# Substitutions in a minibinder against a winged helix-turn-helix regulator

The target was a winged helix-turn-helix transcriptional regulator from Candidatus Naiadarchaeales.

Target sequence: MKYKLAEKLGKREKNIIKFLKENSGSCSLTSIRKYSGIPNTTLHRIIRKLERMNMILTIKVKKIRVIILAK

Starting binder sequence: SEEEYIIIIAKSLRNVLREILRNGRVSPRIEKRKRAIIERQIRRQRRLNPNFTPEVARYFRRQADDVFQQVIRKVRRALEEEEEEEEEEED

In silico complex, binder last:
């Protein structure tokens, strides 16, 4: 896995990273949505961006999507 | 609850998953470390929760394997995408 592009993190993205750090590096997506108040579609786009940047990992077990801080 | 166990699994495996992401591959050593971490967590959960049955332990192991494989697939897919993008980039 290699860094392809340096993308700048916006305020909402930084807040999500901070929230993950405060929760021992892992949260459900539902917890992030409740914390952030970000609309579902926009949140999914942000999560995809963070994962492309290797900032997080996402996993899905049944209906539960878990976000894991990679850095 | 099921969500709680999945979160515990994710937190327990975080460093192993980070290592896979960083290295771009899985080794037998990483697989052995994953098993050891999960078995240690199962022992901990048994002490904390008297209702942590052998059935729950089997569920725990199964979900841990699923999480592990999901990350391996993501890493493999990302490497494939990098190869495709290198073919498409024209400078």
């Amino acid at each position: 896995m290699k860094y392809k592009l340096a993308e700048k993190l916006g305020k909402r993205e930084k807040n999500i990273i901070k929230f993950l750090k405060e929760n021992s590096g892992s949260c459900s997506l539902t917890s992030i949505r409740k914390y952030s108040g970000i609309p579902n579609t926009t949140l999914h786009r942000i999560i995809r961006k963070l994962e492309r940047m290797n900032m997080i990992l996402t996993i899905k077990v049944k209906k539960i999507r878990v976000i894991i801080l990679a850095k | 609850s099921e969500e709680e166990y999945i979160i515990i699994i994710a937190k327990s495996l975080r460093n192993v998953l980070r290592e896979i992401l960083r290295n771009g591959r899985v080794s037998p050593r990483i697989e052995k470390r994953k098993r050891a971490i999960i078995e240690r967590q199962i022992r901990r959960q048994r002490r904390l929760n008297p209702n942590f049955t052998p059935e729950v332990a089997r569920y725990f192991r199964r979900q841990a394997d699923d999480v592990f494989q999901q990350v391996i697939r993501k890493v493999r897919r990302a490497l494939e995408e990098e190869e495709e993008e290198e073919e498409e980039e024209e400078d």

All structures and binding effects described here were computed rather than measured.

## 1. K74Y

The K74Y mutant was compared with the parent (the best design so far, here the starting binder), and its predicted binding was far worse. K74, in binder helix 3, had formed a salt bridge with target E51 and hydrogen-bonded to target T58. The mutant could not be placed reliably, plausibly because tyrosine lacks the charge and flexibility those interactions required.

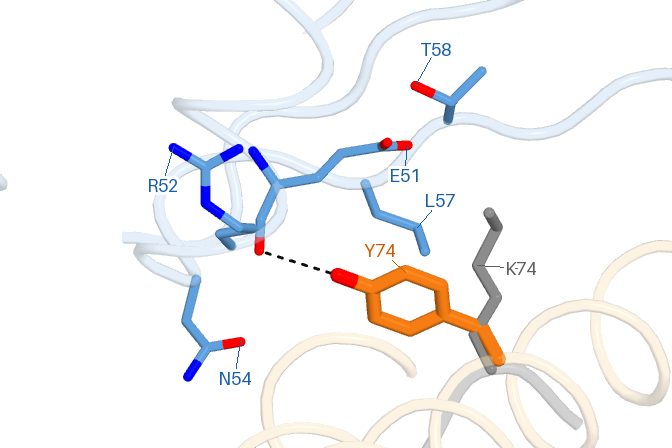
K74Y near target E51, L57 and T58, with the old side chain gray, the new one orange and target residues blue. Dashes in these pictures mark polar contacts in a single prediction; the description keeps to bonds found in a majority of the models.

## 2. K11R

K11R tightened the predicted grip on the target. In binder helix 1, lysine had hydrogen-bonded to the backbone of target N23. Arginine kept that bond and the contact with target S24, and also bonded to the backbone of target S26, probably because its broad guanidinium group can bridge separate acceptors. This mutant became the parent.

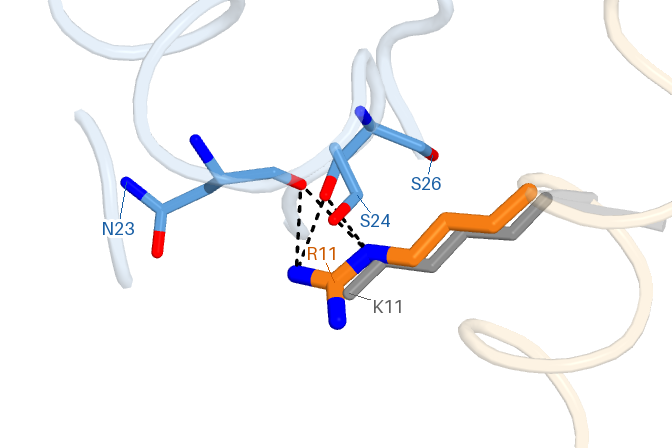
K11R beside target N23, S24 and S26.

## 3. I7A

I7A was rated as probably a far worse binder. I7, in binder helix 1, had rested against target C27, S28 and V66. With alanine, no dependable bound structure emerged, suggesting that a methyl group was too small to fill this site.

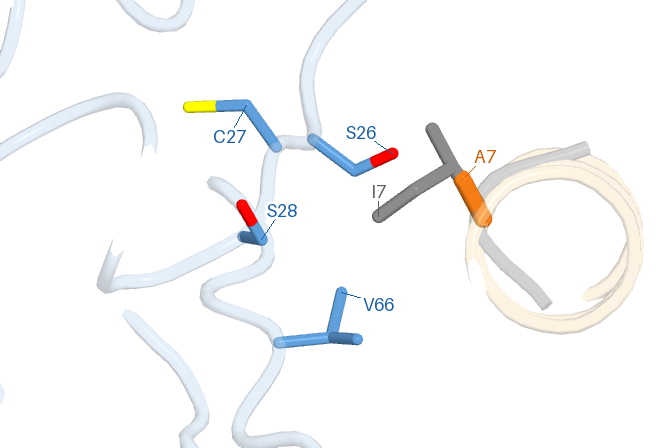
I7A with target C27, S28 and V66.

## 4. I7T

Against the parent, the predicted binding of I7T was judged worse. Threonine touched target S26 instead of C27, S28 and V66, and binder K74 lost a hydrogen bond to target T58. Although branched like isoleucine, threonine is shorter and more polar, and apparently replaced its packing poorly.

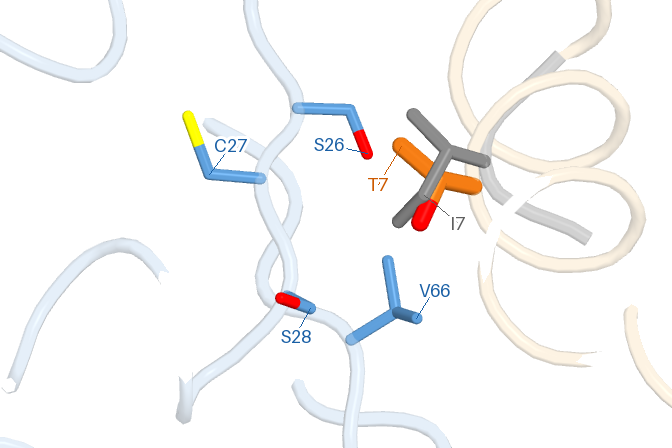
I7T among target S26, C27, S28 and V66.

## 5. E3D

The modelled grip loosened with E3D. Glutamate, near the start of binder helix 1, had hydrogen-bonded to target S28 and lain against target I64. Aspartate retained only the I64 contact. Since the charge was unchanged, the shorter reach was the likely cause.

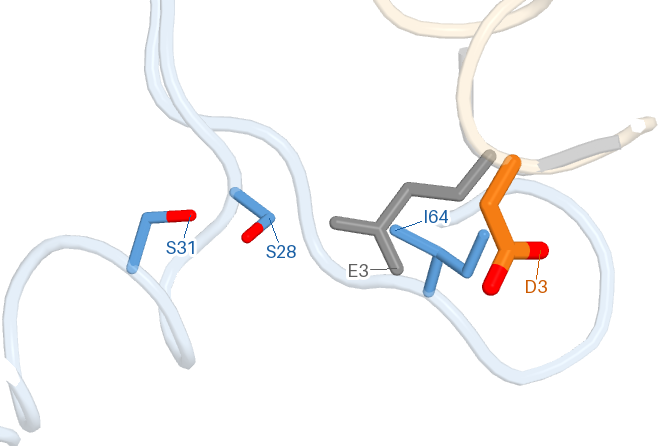
E3D near target S28, S31 and I64.

## 6. I7D

I7D was predicted to be a far worse binder. No reliable complex was obtained once aspartate replaced the isoleucine that met target C27, S28 and V66. Burying a carboxylate there was probably costly, and all the replacements tried at this position fitted a need for nonpolar bulk.

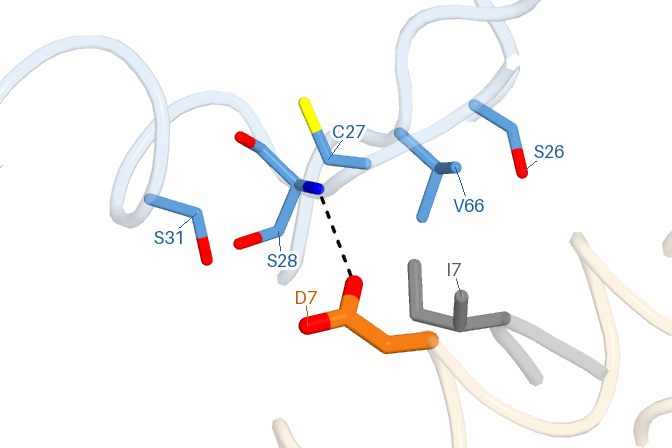
I7D with target C27, S28 and V66.

## 7. R11A

R11A was assessed against the parent, and its computed binding was far worse. Alanine only grazed target S24 and S26, and the backbone hydrogen bonds to target N23 and S26 disappeared. Those bonds therefore appeared to be an important anchor for binder helix 1.

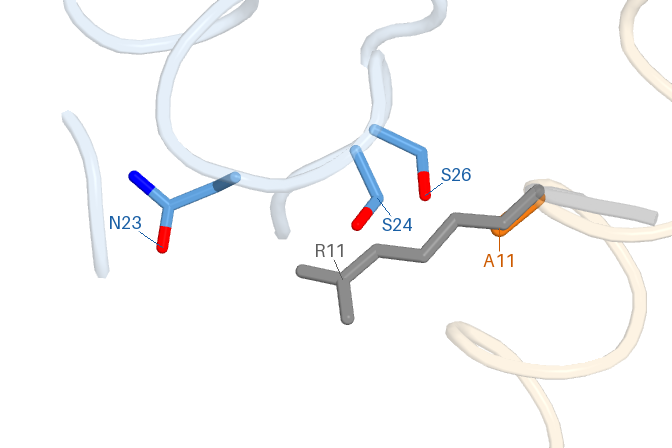
R11A beside target N23, S24 and S26.

## 8. Q63L

With Q63L, the predicted hold on the target tightened. Glutamine, in binder helix 3, had scarcely reached target V61, whereas leucine lay against target K62, possibly favoring the nonpolar stem of that lysine. Binder V67 also gained contact with target V61, although binder E2 lost its salt bridge to K62. The mutant became the parent, carrying K11R+Q63L.

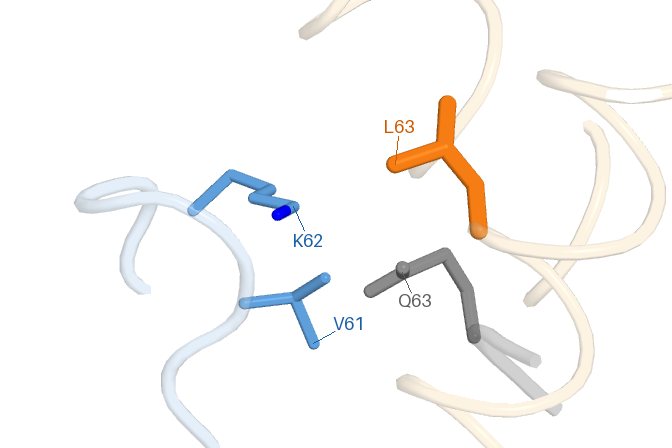
Q63L next to target V61 and K62.

## 9. R11F

R11F was classed as likely to bind far worse. Phenylalanine touched target S24 but lost arginine's contacts with target N23 and S26, including the backbone hydrogen bonds. Bulk alone evidently did not suit this polar site, and packing gained by binder A10, R18 and L21 did not compensate.

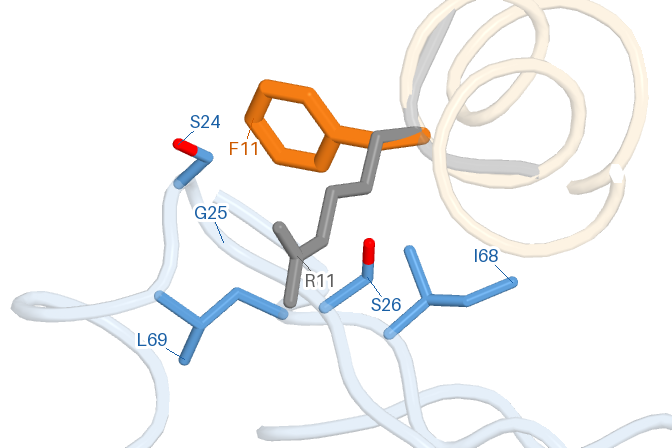
R11F near target S24, G25 and S26, with the old binder laid onto the new pose.

## 10. I6Y

Compared with the parent, I6Y had far worse predicted binding. Isoleucine, in binder helix 1, had nestled against target V61 and I64, but tyrosine kept only V61. Neighboring binder I7 also lost target C27 and S28, suggesting that the large ring disturbed the seating of this end of the helix.

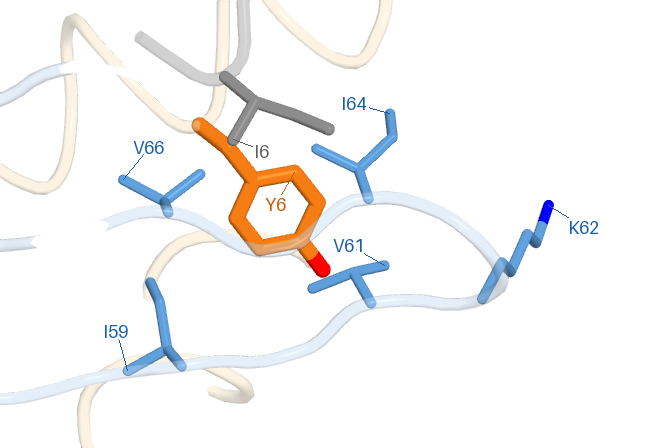
I6Y among target V61, K62, I64 and V66.

## 11. D66Q

The modelled grip neither tightened nor loosened with D66Q, and the parent was retained. Both side chains, in binder helix 3, merely brushed target V61 and K62. The negative charge apparently contributed little from this peripheral position.

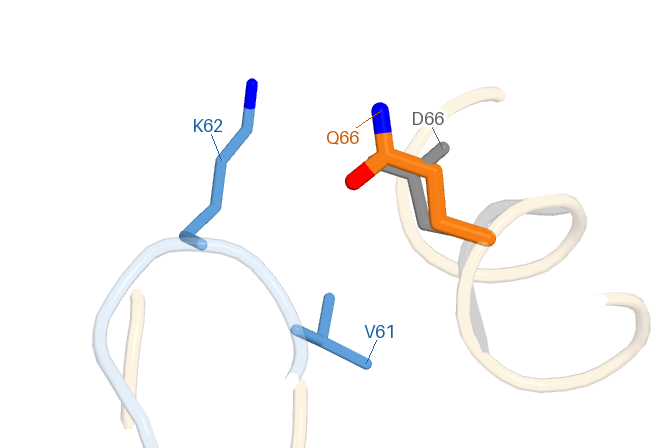
D66Q near target V61 and K62.

## 12. R14K

R14K was rated as probably neutral for binding and was not kept. Although R14, in binder helix 1, had made backbone hydrogen bonds to the target in the starting model, it only skimmed target S24 in the parent. Lysine did the same while preserving the charge.

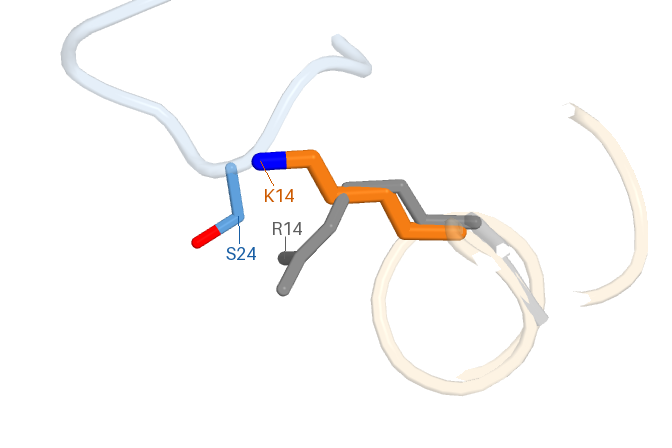
R14K beside target S24.

## 13. R11N

The predicted binding of R11N was judged worse than the parent's. Asparagine touched target S24 and hydrogen-bonded to target S26, including its backbone, but no longer reached target N23. Its short, neutral amide seemed to replace only part of arginine's function, which could explain a milder loss than with alanine or phenylalanine.

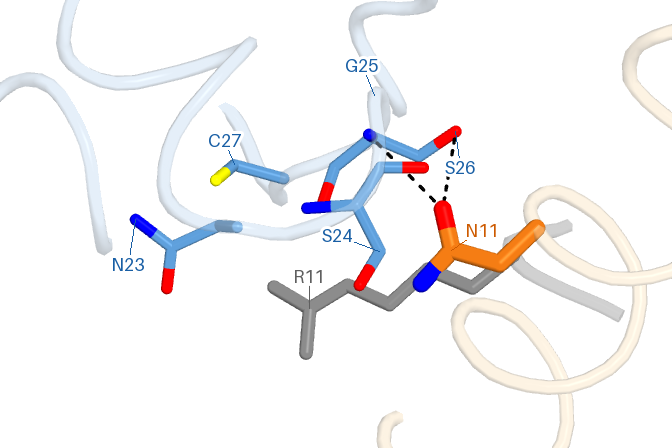
R11N with target N23, S24 and S26.

## 14. L17F

L17F left the predicted grip essentially unchanged and was not adopted. Leucine, in binder helix 1, had hardly met target I68, whereas phenylalanine packed against it. Binder V71 and K74, however, lost contact with target L57, so gains and losses may have cancelled.

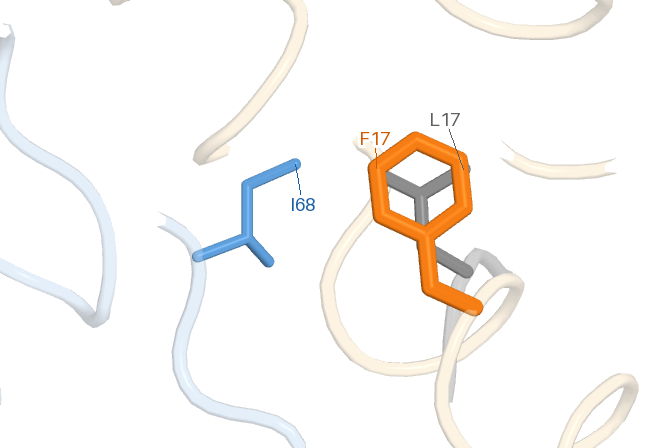
L17F next to target I68.

## 15. R18K

R18K was assessed as a probably equivalent binder, leaving the parent in place. Lysine preserved arginine's hydrogen bond from binder helix 1 to the backbone of target K71 and added packing against that residue. Either basic side chain appeared adequate at the target's C-terminal end.

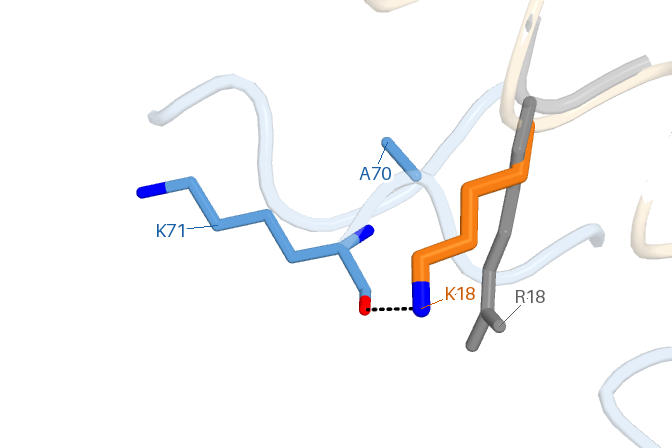
R18K near target A70 and K71.

## 16. R18Y

When R18Y was compared with the parent, its computed binding was about the same, and it was set aside. Tyrosine gave up the bond to target K71 but lay against target L57, I68, L69 and A70, with backbone hydrogen bonds to L57, I68 and A70. The contacts did not explain why this richer interface brought no advantage.

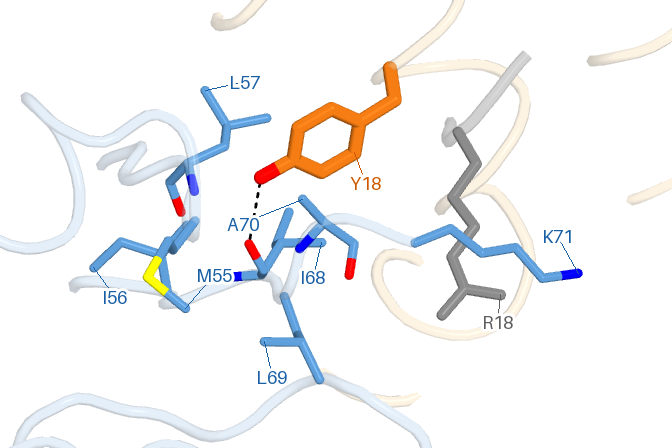
R18Y among target L57, I68, L69, A70 and K71.

## 17. D66P

The predicted hold was neither stronger nor weaker with D66P, so the parent remained. Proline touched target V61, which aspartate had only brushed, while small contacts shifted along binder helix 1. Proline usually destabilizes helices, so this result gave little reason to prefer it within helix 3.

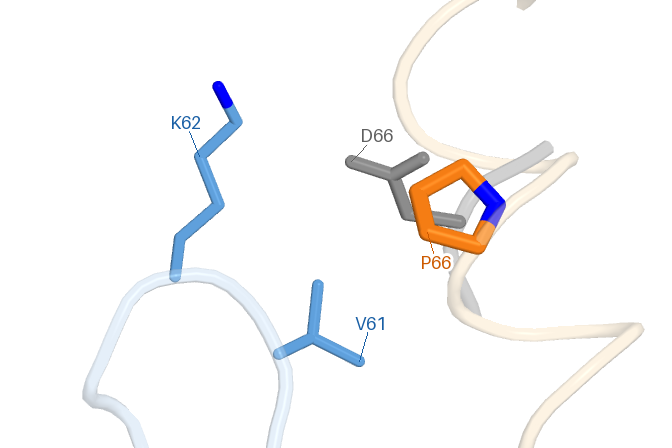
D66P near target V61 and K62.

## 18. R11D

R11D was predicted to bind far worse. Aspartate touched target S24 and hydrogen-bonded to target S26, but lost arginine's bonds to the N23 and S26 backbone. Unlike the similarly sized asparagine, a carboxylate cannot donate hydrogen bonds and would be repelled by backbone carbonyls, which may explain the larger loss.

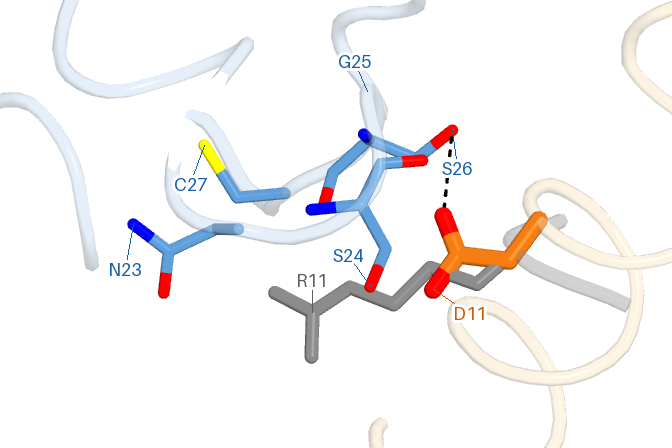
R11D with target N23, S24 and S26.

## Final design and target preferences

The best design was K11R+Q63L. Its interface was modelled with confidence, and its predicted binding was far better than that of the starting binder.

Final binder sequence: SEEEYIIIIARSLRNVLREILRNGRVSPRIEKRKRAIIERQIRRQRRLNPNFTPEVARYFRRLADDVFQQVIRKVRRALEEEEEEEEEEED

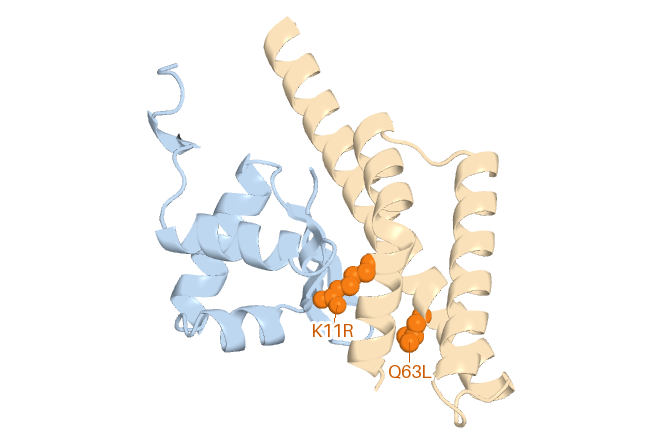
The final complex, with the target pale blue, the binder pale orange and the side chains that differ from the start as orange spheres.

In binder helix 1, the predictions favored a long, positively charged hydrogen-bond donor at position 11, with arginine best at bridging the backbone of target N23 and S26. They also favored isoleucine at position 7 against target C27, S28 and V66, isoleucine at position 6 against target V61 and I64, and a glutamate at position 3 long enough to reach target S28.

In binder helix 3, they favored K74, paired with target E51 and the T58 backbone, and a nonpolar leucine at position 63 against target K62. Binder V67, Q70 and V71 covered target L57, I59 and V61 but were not varied. Binder positions 14, 17, 18 and 66 tolerated the substitutions tried, and extra contacts there brought no predicted gain.

The predictions argued against aromatic rings at binder positions 6, 11 and 74, against small or polar residues at position 7, and against shortening the side chain at position 3 or 11. Aspartate was among the least favored choices at both 7 and 11.